# Fitting a minibinder to a streptococcal HTH domain protein

The target is a helix-turn-helix (HTH) domain protein from Streptococcus, possibly one domain of a longer chain. Its site is a largely hydrophobic surface of helices and adjoining loops, bordered by polar residues.

Target sequence: MTQGRLLGIIYYLLGNGHATAPALAEKFEVSIRTIYRDVDRLSSVGIPIYCNPGKGGGIFTGFICTG

The binder has 81 residues and meets the site mainly through helices 1 and 3.

Starting sequence: SSAEAARAAFYLIILRTAYRLVVADLTGTEPEEEEADVPAETPPGRKIRRGRRVVDRAIREGSAKSALDALKQIIDIFGVD

Predicted starting complex, target first:
């Protein structure tokens, strides 16, 4: 069911506009490390996820900010 | 508007990529960026055909809303909710 979490992350980001790794970890009840692995897999298949290097701790998960 | 069109294009790209990820996982293959149809060694299953129609319809509609709705339908079709 790894696919369900990956699709859920995408749906959440598109619906809400942004997310952080801790928020996703809490929502999907997995570790933050698992969220990082998910993001890496999404990036490897060509999902353009962009990180904003601003404040908010050492971890930030983003999305394309155009539009 | 051009901003709305850019968002729609981005969402449609994400939808197509997410669908390829699902197909790759179901078929046991690694997803690849191909412009042509997947080679048909065996006929695609019912879920794959339904998902393909959902994606194709969203592309014809061309809006961010259509793409988001299509992503929801893909989630429902493949039982990942």
């Amino acid at each position: 069911m790894t696919q369900g979490r990956l699709l859920g992350i995408i749906y959440y980001l598109l619906g809400n506009g942004h997310a952080t790794a801790p928020a996703l970890a809490e929502k999907f009840e997995v570790s933050i490390r698992t969220i990082y692995r998910d993001v890496d897999r999404l990036s490897s298949v060509g999902i353009p996820i962009y990180c904003n290097p601003g404040k908010g701790g050492g971890i930030f998960t983003g999305f394309i900010c155009t539009g | 508007s051009s901003a709305e069109a850019a968002r729609a294009a981005f969402y449609l790209i994400i939808l197509r990529t997410a669908y390829r990820l699902v197909v790759a996982d179901l078929t046991g293959t690694e997803p690849e960026e191909e412009e042509a149809d997947v080679p048909a060694e065996t006929p695609p299953g019912r879920k794959i055909r339904r998902g393909r129609r959902v994606v194709d319809r969203a592309i014809r509609e061309g809006s961010a809303k259509s793409a988001l709705d299509a992503l929801k339908q893909i989630i429902d079709i493949f039982g990942v909710d």

Every structure and outcome here is computed, and none is measured. Each round edits the parent sequence, the best binder so far, and is compared with it. Edits carry forward only when they improve the prediction.

## The end of helix 3

Round 1 changes glycine 79 to serine, where helix 3 has no stable contact with the target. Does this reduce binding?

Prediction: No, binding holds. Ser79 finds no partner either, and binder Leu21 and Val80 let go of target Leu6 and Gly4, respectively, at no apparent cost.

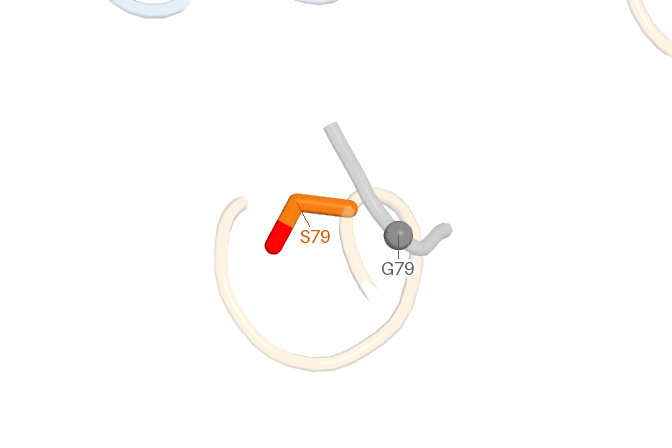
Glycine 79 to serine, with old in gray and new in orange; target residues, blue in close-ups, are too distant to appear. Dashes in these pictures mark polar contacts in a single prediction; the description keeps to bonds found in a majority of the models.

Round 2 changes alanine 3 to proline and valine 80 to alanine. Ala3 has no lasting contact, while Val80 rests on target Gly4 and Leu7. Does the pair weaken or strengthen the association?

Prediction: It does neither. Neither new residue engages the target, suggesting that the valine's contacts are dispensable.

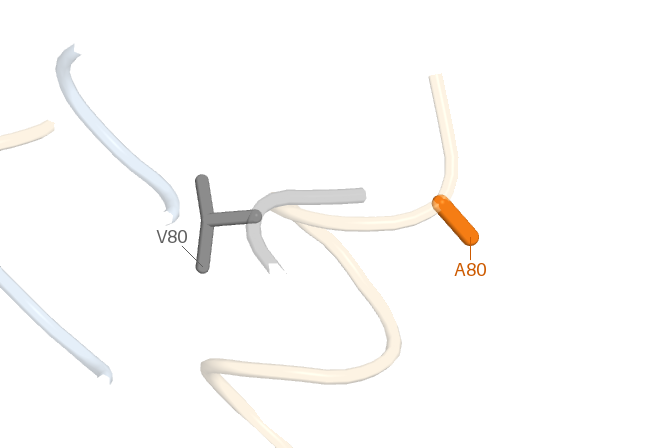
Valine 80 to alanine, with the old binder overlaid on the new pose and no target residue near enough to draw.

## Helix 1 and the loops

Round 3 changes alanine 18 to leucine and aspartate 25 to arginine. Ala18 grazes target Leu7 and Ile10, while Asp25 hydrogen-bonds to target Gln3 and forms a salt bridge with target Arg41. How is binding affected?

Prediction: Negatively. No reliable pose emerges. Arginine may repel target Arg41, or leucine may crowd the interface, but the two edits cannot be separated.

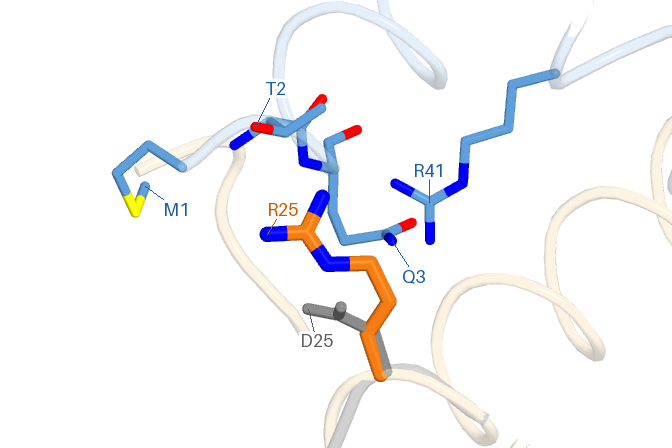
Aspartate 25 to arginine, overlaid on the earlier pose beside target Met1, Thr2, Gln3 and Arg41.

Round 4 changes phenylalanine 10 to tyrosine. The original ring lies against target Leu14, Pro48 and Ile64. Should this edit be avoided?

Prediction: Yes, binding drops. The binder's placement becomes uncertain. Perhaps the added hydroxyl sits poorly among these nonpolar neighbors.

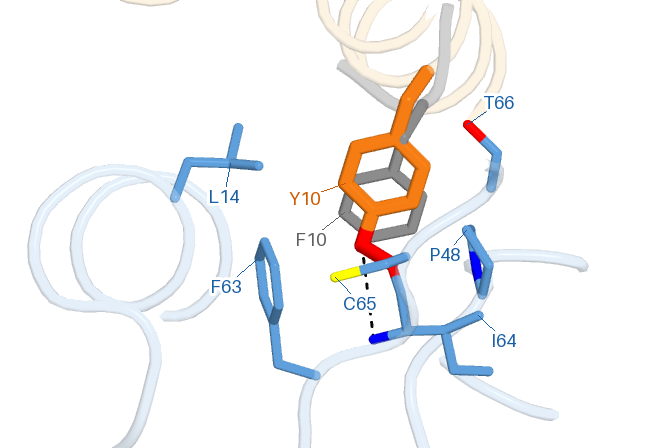
Phenylalanine 10 to tyrosine, near target Leu14, Pro48 and Phe63 through Thr66.

Round 5 changes isoleucine 14 to threonine, replacing a side chain that touches target Leu14, Ile47 and Pro48. Does this reduce binding?

Prediction: No, binding holds. Thr14 reaches only target Leu14, so the other contacts appear expendable here.

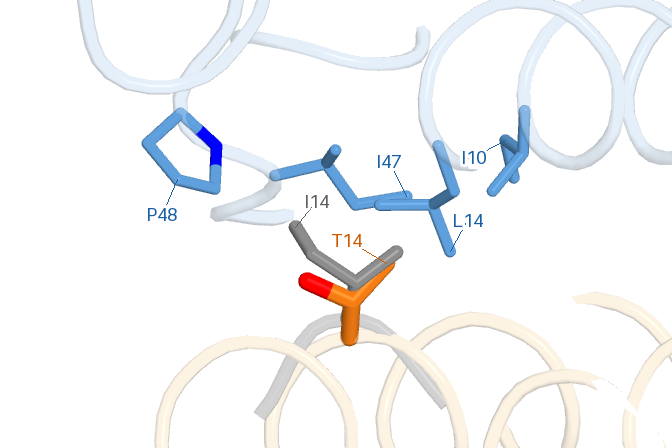
Isoleucine 14 to threonine, with target Ile10, Leu14, Ile47 and Pro48.

Round 6 changes glutamate 33 to lysine, at a loop position with no regular target partner. Does reversing the charge weaken or strengthen the association?

Prediction: Neither. Lys33 also stays clear of the target, probably too far away for its charge to matter.

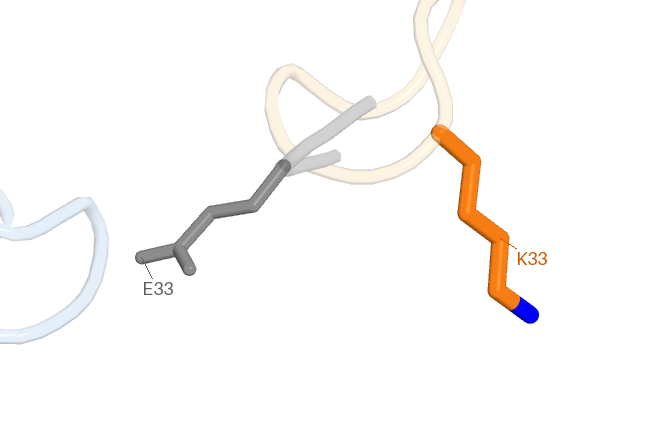
Glutamate 33 to lysine, with the old binder overlaid on the new pose and no target residue in range.

Round 7 changes phenylalanine 10 to aspartate, removing the ring that meets target Leu14, Pro48 and Ile64. How is binding affected?

Prediction: It isn't, really. Asp10 merely brushes target Thr66. The ring thus seems optional, and tyrosine's trouble may be its bulk more than its polarity.

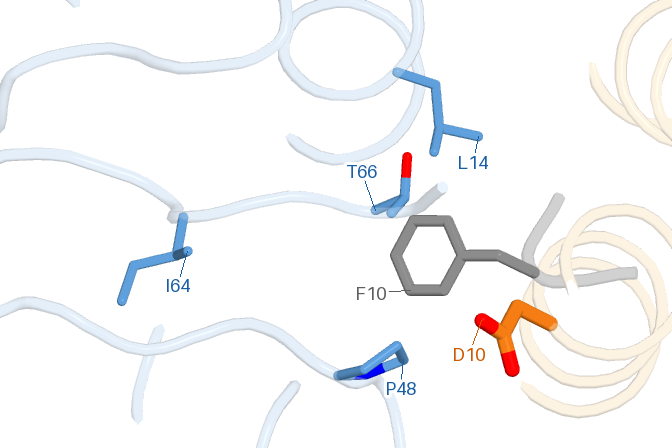
Phenylalanine 10 to aspartate, with target Leu14, Pro48, Ile64 and Thr66.

Round 8 changes leucine 21 to tryptophan. The leucine leans on target Leu6. Should this edit be avoided?

Prediction: Not necessarily; it is neutral. Trp21 spans target Gln3, Leu6 and Val45, but binder Ile14 loses target Ile47 and binder Val80 loses target Gly4. Gains and losses may cancel.

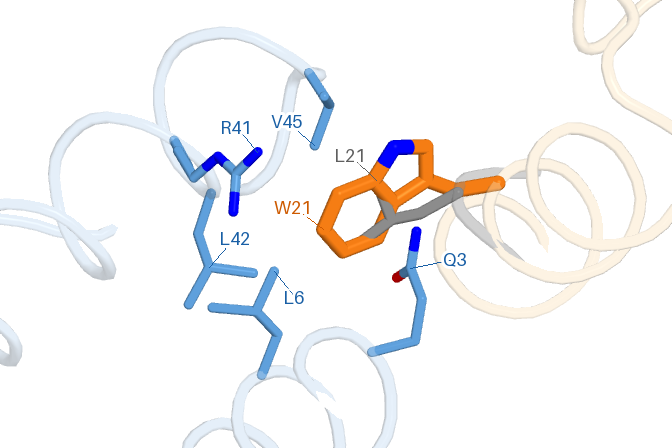
Leucine 21 to tryptophan, among target Gln3, Leu6, Arg41, Leu42 and Val45.

Round 9 changes leucine 21 to proline, at the same contact with target Leu6. Does this reduce binding?

Prediction: Yes, it does. The complex has no dependable pose. Since tryptophan is tolerated, the likely cause lies in the backbone: proline lacks the amide hydrogen that helps hold a helix together.

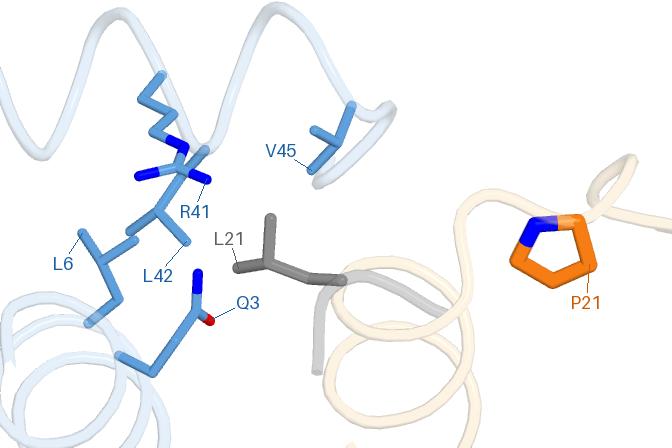
Leucine 21 to proline, overlaid on the earlier pose with target Gln3, Leu6, Arg41, Leu42 and Val45.

Round 10 changes aspartate 25 to serine and valine 80 to glutamine. Asp25 pairs with target Gln3 and Arg41, and Val80 touches target Gly4 and Leu7. Is the association weakened or strengthened?

Prediction: Neither. Ser25 still touches target Gln3, without the hydrogen bond or salt bridge, and Gln80 has no firm contact. Binder Leu21 shifts from target Leu6 to Val45. Losing the salt bridge therefore seems insufficient to explain round 3.

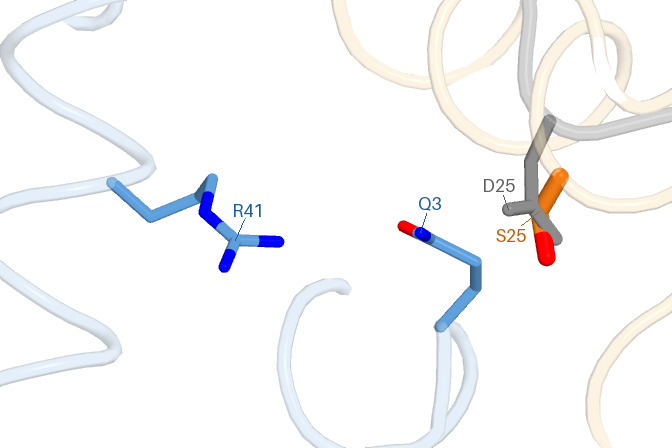
Aspartate 25 to serine, beside target Gln3 and Arg41.

Round 11 changes isoleucine 13 to tyrosine and valine 80 to alanine. Ile13 has no consistent partner, while Val80 meets target Gly4 and Leu7. How is binding affected?

Prediction: Positively, and both edits enter the parent sequence. Tyr13 lies against target Gly46 and hydrogen-bonds to its backbone, which glycine leaves accessible. Ala80 makes no stable contact and is part of the neutral pair in round 2, so tyrosine is the likelier contributor, though it is not tested alone.

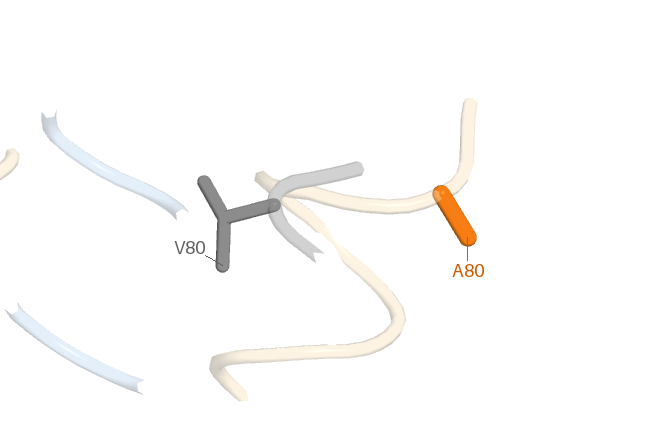
Valine 80 to alanine, with the old binder superposed on the new pose and no target residue close enough to show.

## Where helices 1 and 3 meet the target

Round 12 changes proline 31 to aspartate and isoleucine 74 to leucine. Pro31, in a loop, touches target Val45, while Ile74, in helix 3, scarcely reaches target Leu7. Should this pair be avoided?

Prediction: No, it boosts binding, and both edits carry forward. Asp31 has no lasting contact, but Leu74 settles against target Leu7. Binder Phe78 now meets that leucine too, and binder Ile75 gains target Gly8. Helix 3 seems better seated, though either edit could be responsible.

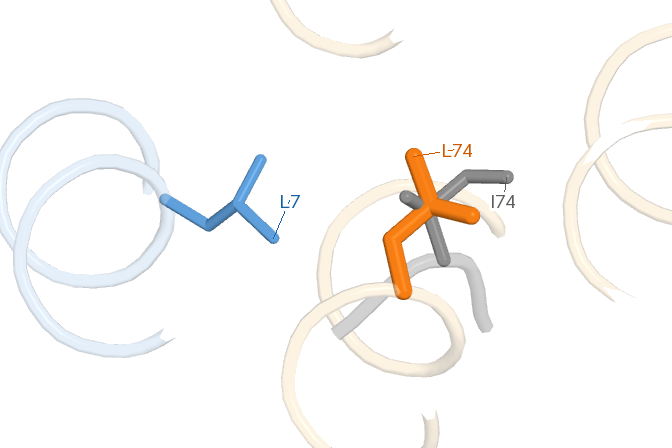
Isoleucine 74 to leucine, beside target Leu7.

Round 13 changes phenylalanine 78 to alanine, where the ring rests on target Leu7. Does this reduce binding?

Prediction: Yes, sharply. No trustworthy pose remains. A methyl group probably cannot replace the ring's hydrophobic cover of target Leu7.

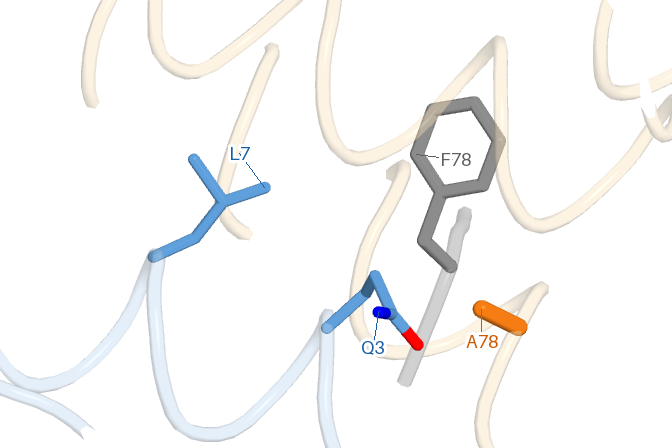
Phenylalanine 78 to alanine, with target Gln3 and Leu7.

Round 14 changes threonine 17 to isoleucine and lysine 72 to methionine. Thr17 contacts target Val45 and Ile47, and Lys72 lies against target Tyr11. Does the pair weaken or strengthen the association?

Prediction: It weakens it. Both new residues keep those partners, but binder Tyr13 no longer nestles against target Gly46. That loss may matter, although neither edit can be singled out.

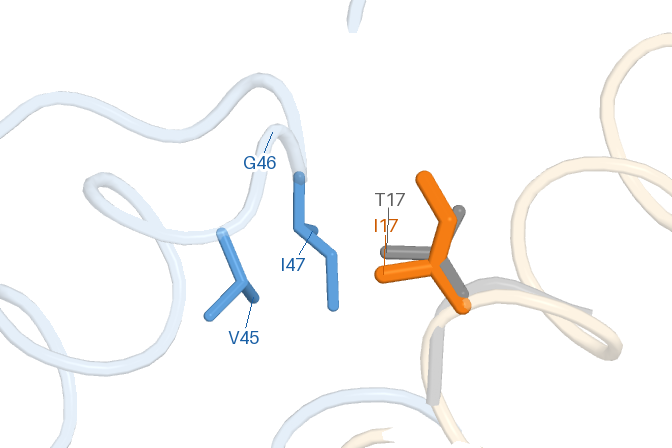
Threonine 17 to isoleucine, with target Val45, Gly46 and Ile47.

Round 15 changes valine 22 to glutamine and isoleucine 75 to serine. Val22 touches target Gln3 and Leu7, while Ile75 covers target Leu7, Gly8 and Tyr11. How is binding affected?

Prediction: Negatively. Gln22 keeps both partners and hydrogen-bonds to the backbone of target Gln3, but binder Asp25 loses its own bond to that residue. Ser75 retains only target Leu7. The pair seems to trade one hydrogen bond for another while giving up hydrophobic packing.

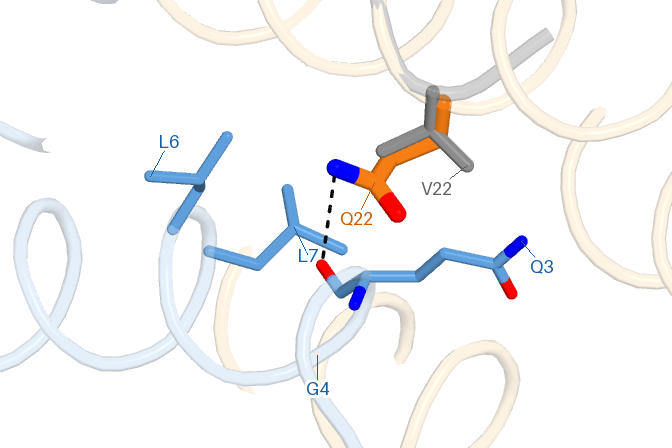
Valine 22 to glutamine, with target Gln3, Gly4, Leu6 and Leu7.

Round 16 changes only valine 22 to histidine, again facing target Gln3 and Leu7. Should this edit be avoided?

Prediction: Yes, binding drops. His22 keeps only target Leu7, binder Phe78 loses that leucine, and binder Asp25 loses its hydrogen bond to target Gln3. Binder Ile14 trades target Ile47 for target Leu14. The larger, more polar ring plausibly nudges the whole interface.

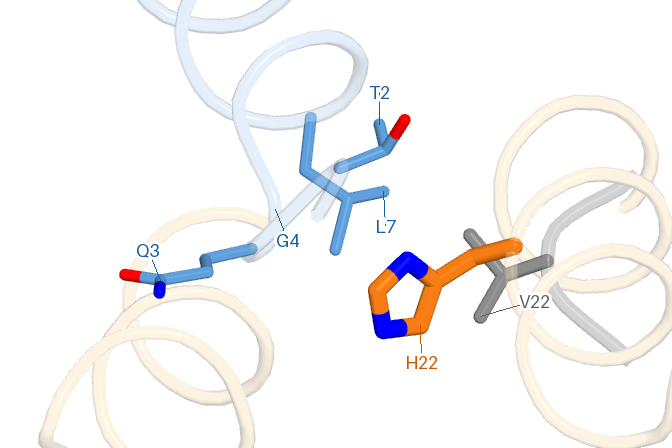
Valine 22 to histidine, with target Thr2, Gln3, Gly4 and Leu7.

Round 17 again changes glycine 79 to serine. In the current parent sequence, the glycine skims target Met1 and Gly4. Does the edit reduce binding?

Prediction: No, it increases it, and the edit is kept. Ser79 skims the same residues, so its own contacts do not explain the gain. Binder Phe78 adds target Gln3, perhaps through an adjustment of helix 3 that is unavailable in round 1, where the same edit is neutral.

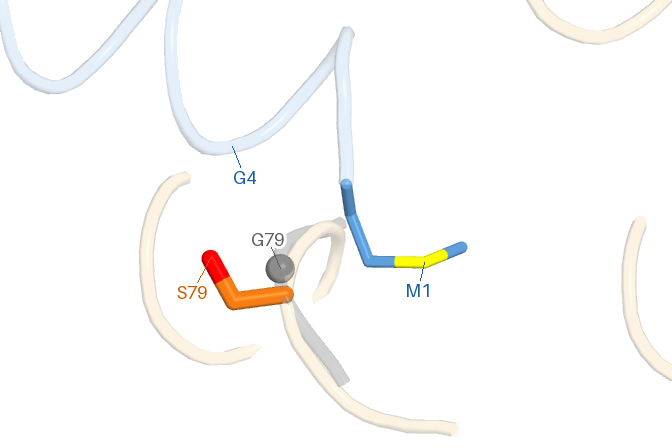
Glycine 79 to serine, near target Met1 and Gly4.

## The whole interface

The best design comes from round 17 and is predicted to bind far better than the start. Its new residues are Tyr13, Asp31, Leu74, Ser79 and Ala80.

Final sequence: SSAEAARAAFYLYILRTAYRLVVADLTGTEDEEEEADVPAETPPGRKIRRGRRVVDRAIREGSAKSALDALKQLIDIFSAD

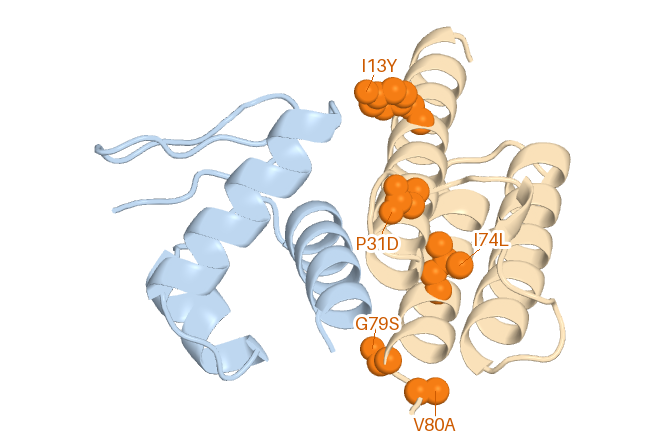
The final complex, with the target pale blue, the binder pale orange and side chains that differ from the start as orange spheres.

So what does this target want? The predictions favor hydrophobic cover of target Leu7, Ile10, Tyr11 and Leu14 by binder Leu68, Leu71, Leu74, Ile75 and Phe78, with the clearest evidence for the ring at 78. Serine at 79 helps once the other retained edits are present.

On binder helix 1, they favor a compact valine at 22, a helix-compatible hydrophobic residue at 21 and, probably, a tyrosine at 13 that reaches the backbone of target Gly46. The binder's Phe10 ring, Asp25 salt bridge and Val80 contacts appear optional where tested.

The binder residues they disfavor are tyrosine at 10, proline at 21, histidine at 22 and especially alanine at 78. They also disfavor Leu18 with Arg25, Ile17 with Met72, and Gln22 with Ser75, each judged only as a pair.